# Reshaping a nanobody interface on a NUDIX hydrolase

Target, a NUDIX hydrolase from Criibacterium bergeronii (possibly one domain): MTTEDYKNETMEPVISEKKIYTGKYISLKVQTVEKSSGYTQREIITHPGTLCLILLTDENKLVMNRIYRKAAETFSLEVLSRQVRASESYFDTIINEAQKNLGYEVIDLTPIYNNYASINYSTEKVYTFIAKGKKIKDVVAPFDVQILEVGLDELLDDKYSREIIDSKTVLAINYLKSNKDNF

Starting nanobody: EVQLVESGGGLVQPGGSLRLSCAASGRTDDVISMGWYRQAPGKGRELVAGINRDSDLTGYADSVKGRFTISRDNAKNTLYLQMNSLRPEDTAVYYCAFFLADDDGDEDFYDVYWGQGTLVTVSS

Modelled complex:
Amino acid sequence: MTTEDYKNETMEPVISEKKIYTGKYISLKVQTVEKSSGYTQREIITHPGTLCLILLTDENKLVMNRIYRKAAETFSLEVLSRQVRASESYFDTIINEAQKNLGYEVIDLTPIYNNYASINYSTEKVYTFIAKGKKIKDVVAPFDVQILEVGLDELLDDKYSREIIDSKTVLAINYLKSNKDNF
Amino acid sequence: EVQLVESGGGLVQPGGSLRLSCAASGRTDDVISMGWYRQAPGKGRELVAGINRDSDLTGYADSVKGRFTISRDNAKNTLYLQMNSLRPEDTAVYYCAFFLADDDGDEDFYDVYWGQGTLVTVSS
């Protein structure tokens, strides 16, 4: 048995695939895969990925968006994020969007995490970065988006903590708590 | 591209009413959010009222709640602002804004398009 044979034995080879839905951002497919015990089906959501930015001001306040999320039918207080776009590098994408939609210059942009969002059924990877931000202009956001600078201690207040319902935001806040002395 | 034309501004006495219209043309299928904004002299543009693509969520500035109503006619691609019980502090240039998904169709990112504005003056 070669290294190639060992790898194939553990990979669940795809026998067939059926695309159920293809949307603007996600697609749903069902694969029939081979296991040592027979065949099974895997339901897979394909997603291009998410860039996530922990942006801290000179006063060590976290730049956040308060956004209406249709899937949850409520407002969510989140760290900054955007969908991965194949046409740009991740660094350029973050820098450009922070300036365009938020009015911040991004300084010392550093990757810190690379994880799946919901690994059981989704290809969505979340790429998390940290940076310092300097406000360079005012911007106008949609009415259901509010751009906030929130102090790290203020995140404990009920008015903010009740709206922390997003997994990448929970992860970001816990990263900041664990590394408090470095910021 | 989206082109926006506001109308309905004018001079009105305190307590009066006006209805603003914003006719949209061009690439309107990618609209994710719309709103009315206003700018008084020496101030930045501020949100007055907003409505999402599906018209199932609206928002208002505290200063206009209960007096202003945003609405939309999808068949005519037109956004409205009904302004009742007008006050002198409502005097401003009113702008409509449409937020469109990026060229790649990513709804988390947007371009904003503005009309040229319509003046509302509330004075005795």

The site combined a hydrophobic target loop, Val140 to Phe143, with a polar region including Lys24, Arg69, Arg82, Arg85 and the helical residues Glu97, Lys100 and Asn101. The nanobody met the loop with framework, CDR2 and CDR3 residues, and the polar region mainly with its acidic CDR3. Numbering is sequential along each chain, not by an antibody scheme.

All structures and binding outcomes here are computed predictions, with no assay behind them. Each mutant was built on and compared with the baseline, the best design up to that point.

## 1. G50A and N52H

In CDR2, Gly50 grazed target Phe143 and Asn52 packed against it. Predicted affinity was lower for the double mutant. Both new residues packed on Phe143, and His52 hydrogen-bonded to target Asp144, but the pose shifted and framework Tyr37 and Leu47 lost contacts. The added bulk may have displaced the nanobody, though neither change was isolated.

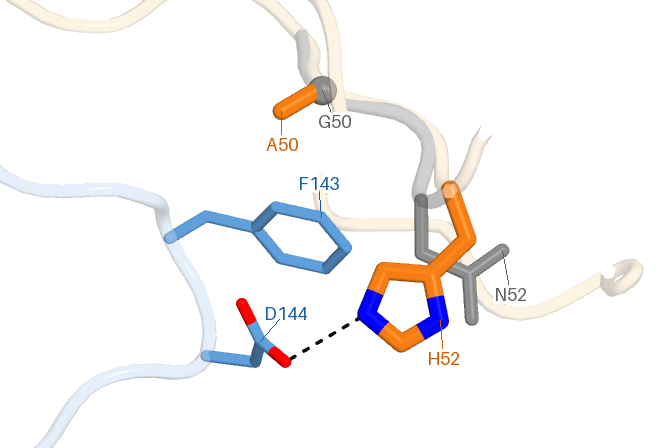
G50A and N52H beside target Phe143 and Asp144, with the old binder overlaid on the new pose (old side chains gray, new orange, target blue). The close-ups each come from a single predicted structure, whose polar contacts are dashed; a bond that most other predictions lack is treated as absent in the text.

## 2. D104Q

CDR3's Asp104 packed on target Arg85 and formed a salt bridge with it. The change was predicted to stabilize the complex, and the mutant became the baseline. Gln104 kept the packing and hydrogen-bonded to target Gln83, while the binder's Asp103 took up a salt bridge to Arg85. This acid-rich loop could probably spare one charge.

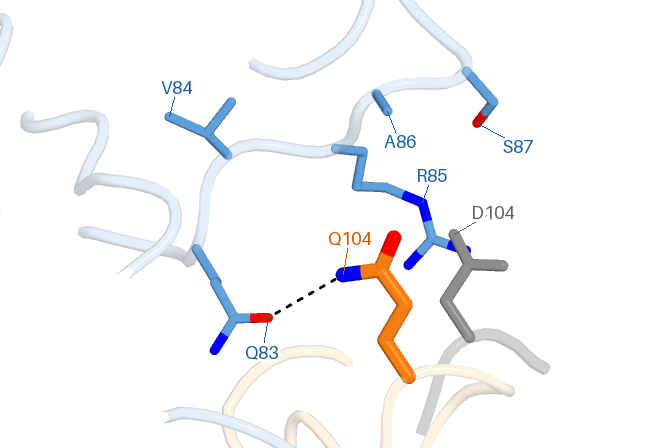
D104Q with target Gln83 and Arg85.

## 3. G105T

Gly105, in CDR3, lay only lightly against target Lys24 and Tyr25. Threonine gave a lower predicted affinity. It gained no contacts, and the binder's Asp102 and Gln104 lost bonds to target Arg82 and Gln83, respectively. The loop may need a backbone shape that glycine adopts most easily.

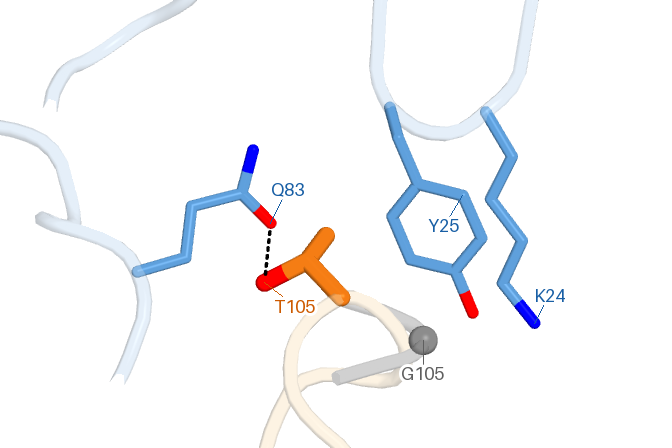
G105T near target Lys24, Tyr25 and Gln83.

## 4. D102W

Asp102 of CDR3 formed salt bridges with target Arg82 and Arg85. This change was predicted to destabilize the complex. Tryptophan packed on Arg85, but the pose moved and the binder's Asp103 also lost its salt bridge. Ring packing apparently could not replace charge pairing here.

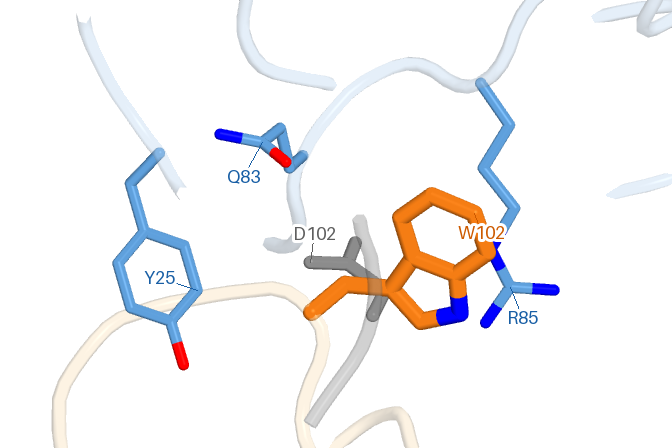
D102W with target Tyr25, Gln83 and Arg85, the old binder overlaid on the new pose.

## 5. I51M

Ile51 in CDR2 made only marginal contact with target Phe143. Predicted affinity was essentially unchanged, and the baseline stayed. Methionine was just as peripheral, suggesting that this side chain contributed little to the interface.

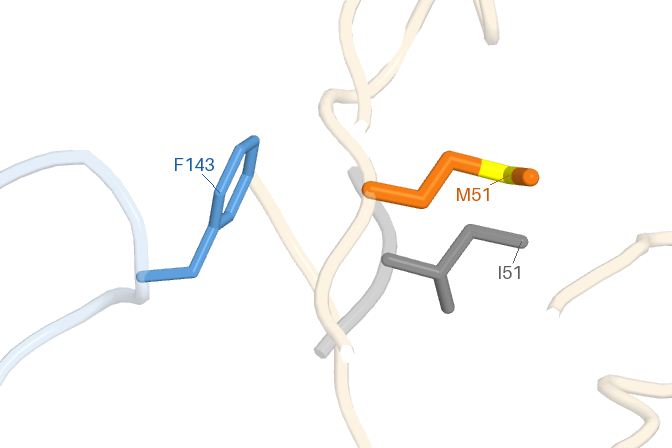
I51M near target Phe143.

## 6. D103Q and G105D

The binder's Asp103 paired with target Arg85, while Gly105 brushed target Lys24 and Tyr25. Together the changes lowered predicted affinity. Neither new residue held a steady contact, and Gln104 lost its hydrogen bond to target Gln83. The missing salt bridge, the missing glycine or both could have been responsible.

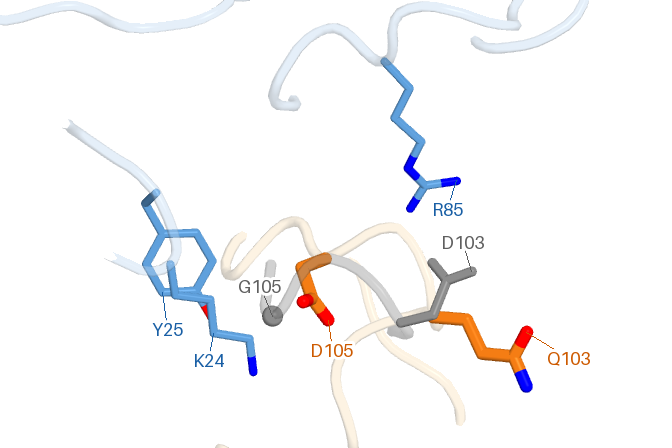
D103Q and G105D with target Lys24, Tyr25 and Arg85.

## 7. S33M and I51M

CDR1's Ser33 packed on target Phe143, which Ile51 only skimmed. The pair was predicted to destabilize the complex. Met33 spread across target Pro142, Phe143 and Asp144, but the binder's Asn52 lost its packing on Phe143. Since I51M alone had been neutral, crowding by Met33 was the likelier cause.

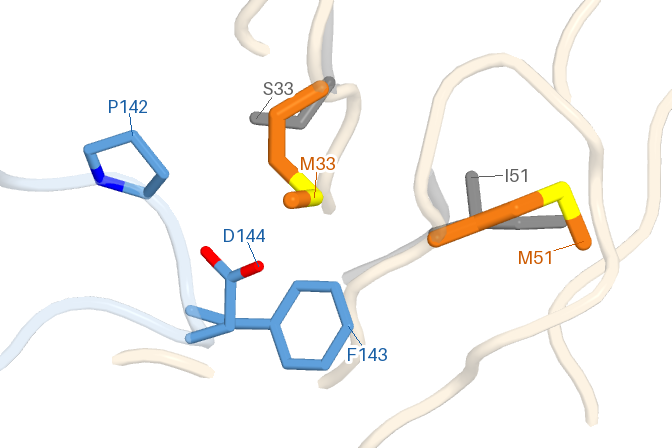
S33M and I51M beside target Pro142, Phe143 and Asp144.

## 8. T58L and Y110W

Thr58 in CDR2 sat at the fringe of target Phe143, and Tyr110 in CDR3 packed on target Asn101 and Pro142. Predicted affinity was higher, and both changes were carried forward. Trp110 kept that packing, reached target Ala141 and Val145, and hydrogen-bonded through its backbone to Asn101. Leu58 remained peripheral, although neighboring Leu57 gained contact with target Asp144. The larger ring plausibly filled the space between helix and loop better, but neither change was tested alone.

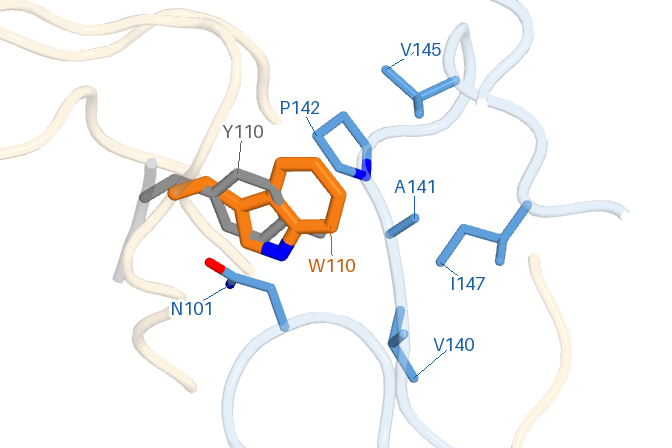
Y110W among target Asn101, Ala141, Pro142 and Val145.

## 9. F99I

Phe99 of CDR3 covered target Val140, Ala141 and Pro142. With isoleucine, predicted affinity fell. Ile99 no longer reached Val140, and the binder's Ser33 and Leu47 stopped packing on target Phe143, despite new CDR1 contacts nearby. A broad ring probably suited this stretch better than a smaller, branched side chain.

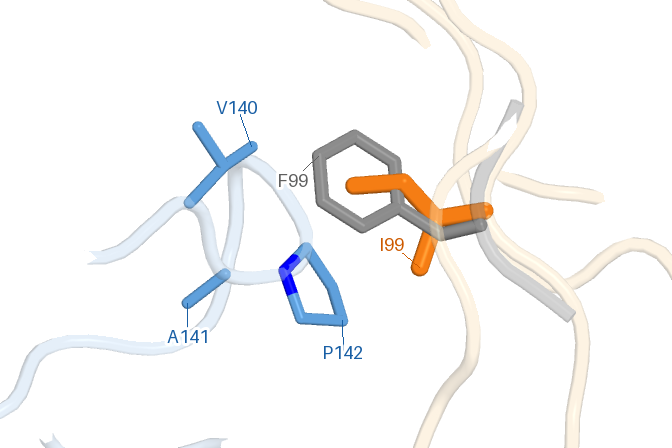
F99I against target Val140, Ala141 and Pro142.

## 10. N52Y

The binder's Asn52 rested on target Phe143. Tyrosine was predicted to destabilize the complex. It added packing on target Tyr68 and Asp144, while the binder's Ser33 and Leu57 lost contacts. As with histidine earlier, a ring here may have obstructed its neighbors.

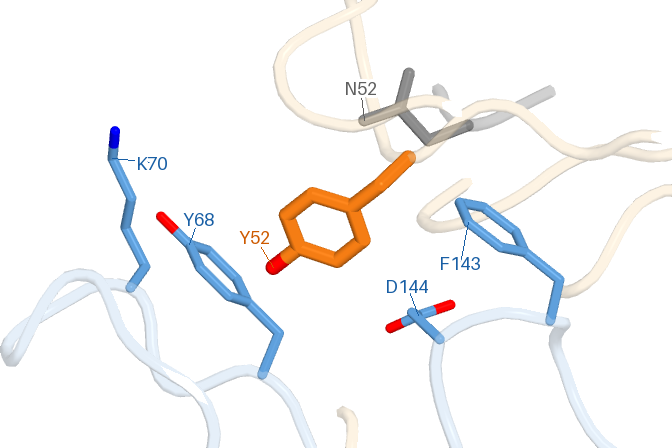
N52Y with target Tyr68, Phe143 and Asp144.

## 11. S33I

Ser33 in CDR1 lay against target Phe143. The mutant had a lower predicted affinity. Ile33 packed on target Pro142 and Phe143, but the binder's Asn52 and Leu57 lost contacts. Both larger residues tried here drew Asn52 away from Phe143, suggesting limited room.

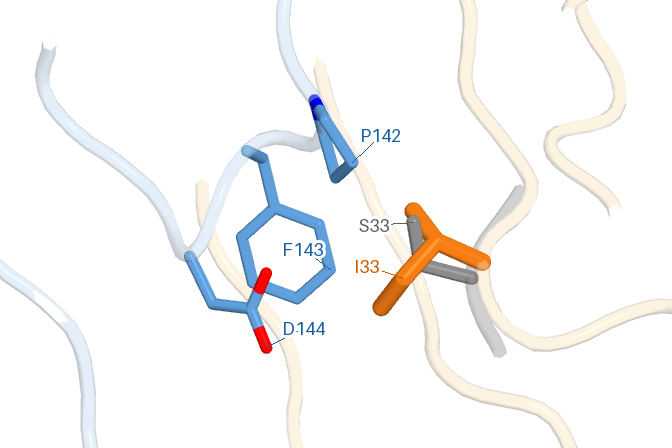
S33I beside target Pro142, Phe143 and Asp144.

## 12. G105Y

The binder's Gly105 now just brushed target Lys24 and Gln83. Predicted affinity was far lower with tyrosine. Tyr105 packed on target Tyr25 and made a backbone hydrogen bond to Arg69, but the binder's Asp103 and Gln104 lost their bonds to target Arg85 and Gln83. Replacing glycine seemed to reorganize the loop at a cost the new contacts could not repay.

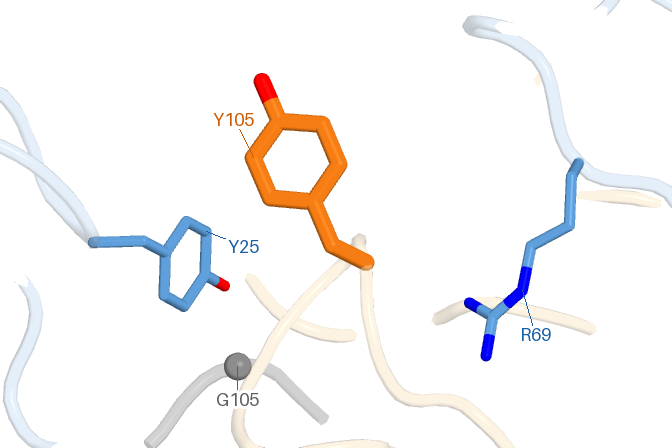
G105Y with target Tyr25 and Arg69, the old binder overlaid on the new pose.

## 13. F109S

CDR3's Phe109 packed on target Ser81, Arg82, Glu97 and Asn101. Serine was predicted to stabilize the complex and entered the baseline. It hydrogen-bonded to target Glu97, Lys100 and Asn101. The binder's Asp108 and Trp110 gained hydrogen bonds to target Arg82 and Val140, respectively, though Asp102 lost its Arg82 salt bridge. A small hydroxyl group likely matched this polar patch better than a nonpolar ring.

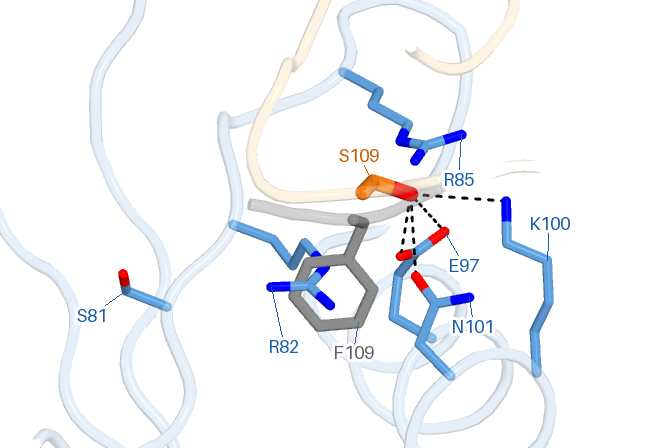
F109S with target Arg82, Glu97, Lys100 and Asn101.

## 14. Q104Y

Gln104 of the binder packed on target Arg85. Predicted affinity stayed about level, so glutamine was retained. Tyrosine kept the packing and made a backbone hydrogen bond to target Gln83. The position appeared to accept quite different neutral side chains.

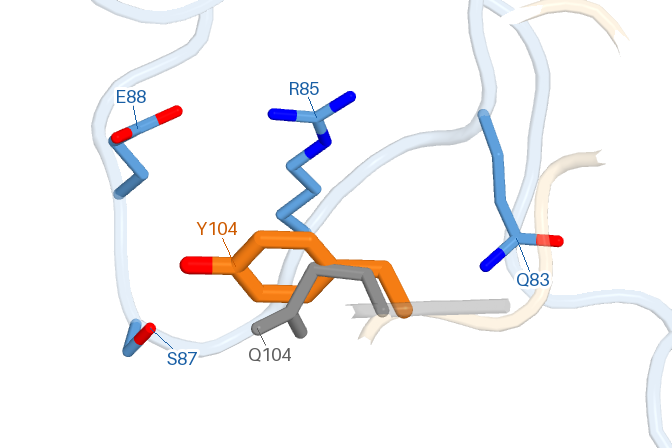
Q104Y with target Gln83 and Arg85.

## 15. G59N

Gly59 in CDR2 scarcely reached target Phe143. The change was predicted to destabilize the complex. Asn59 packed on Phe143, but in CDR3, Ser109 and Trp110 lost hydrogen bonds to target Lys100 and Val140. The contacts did not explain this distant effect.

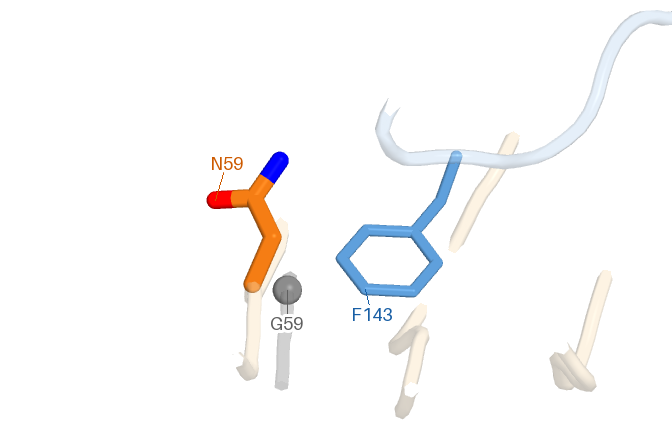
G59N next to target Phe143.

## 16. S109Y and W110Y

The binder's Ser109 hydrogen-bonded to target Glu97, Lys100 and Asn101, while Trp110 spanned Asn101 and the hydrophobic loop. This mutant's predicted affinity was much lower. Tyr109 packed on target Arg82, Glu97 and Lys100 but hydrogen-bonded only to Lys100. Tyr110 retained only its packing on Asn101 and Pro142. Both positions lost interactions, so the cost could not be assigned to either alone.

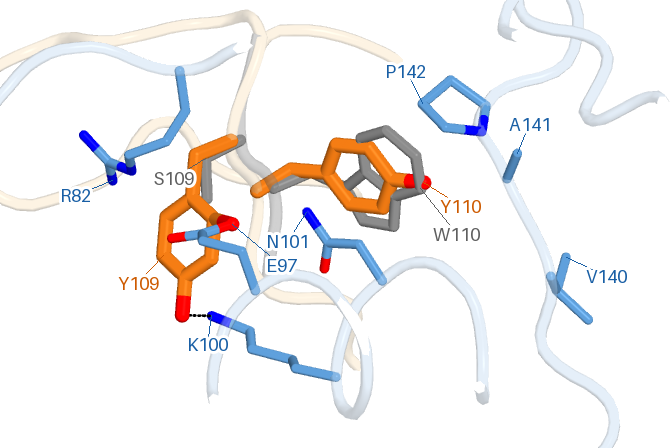
S109Y and W110Y with target Glu97, Lys100, Asn101 and Pro142.

## 17. G105M

Gly105 of CDR3 made glancing contact with target Lys24 and Gln83. Methionine lowered predicted affinity. It only skirted target Tyr25 and Gln83, the binder's Gln104, Ser109 and Trp110 lost contacts, and Asp108 came near the like-charged target Glu78. Even a flexible side chain failed to help, again suggesting that glycine mattered for loop shape.

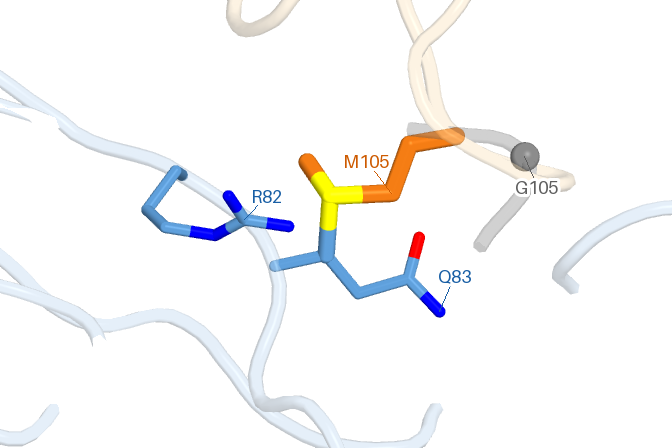
G105M near target Arg82 and Gln83.

## The resulting design and what the target favors

The best design carried T58L, D104Q, F109S and Y110W. Its predicted affinity was far higher than that of the start, and its interface was modelled with confidence.

Final nanobody: EVQLVESGGGLVQPGGSLRLSCAASGRTDDVISMGWYRQAPGKGRELVAGINRDSDLLGYADSVKGRFTISRDNAKNTLYLQMNSLRPEDTAVYYCAFFLADDQGDEDSWDVYWGQGTLVTVSS

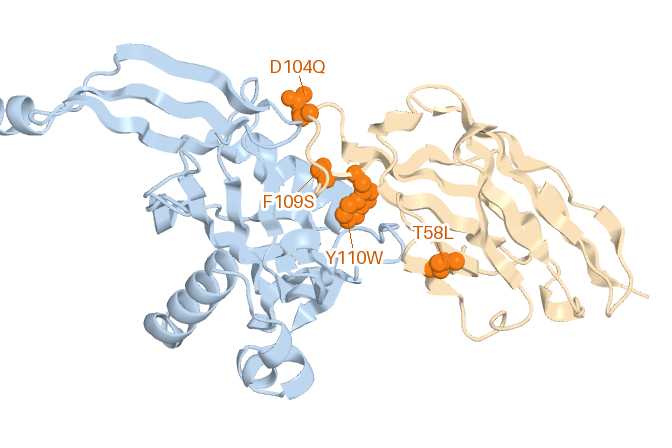
The final complex, with the target pale blue, the binder pale orange and the side chains that differ from the start as orange spheres.

On the target's Val140 to Val145 loop, the predictions favored broad aromatic side chains at binder positions 99 and 110, although Trp110 was never isolated. Framework Tyr37 and Trp114 also packed on target Val140, and Leu47 and Leu57 on Phe143, but these were not varied. Around Phe143, the predictions favored keeping the binder's small Ser33, Gly50, Asn52 and Gly59.

On the polar side, they favored a small hydrogen-bonding residue at binder position 109, facing the target helix, an acid at 102 and a neutral residue at 104 beside target Arg85, and glycine at 105. The binder's Asp30, Asp108 and Asp111, also unvaried, paired with target Lys24, Arg69 and Lys100, respectively.

The predictions argued against crowding target Phe143, replacing binder Gly105 or putting a ring at 109. A larger side chain often gained contacts of its own while its neighbors lost theirs, so each change is best judged across the whole interface.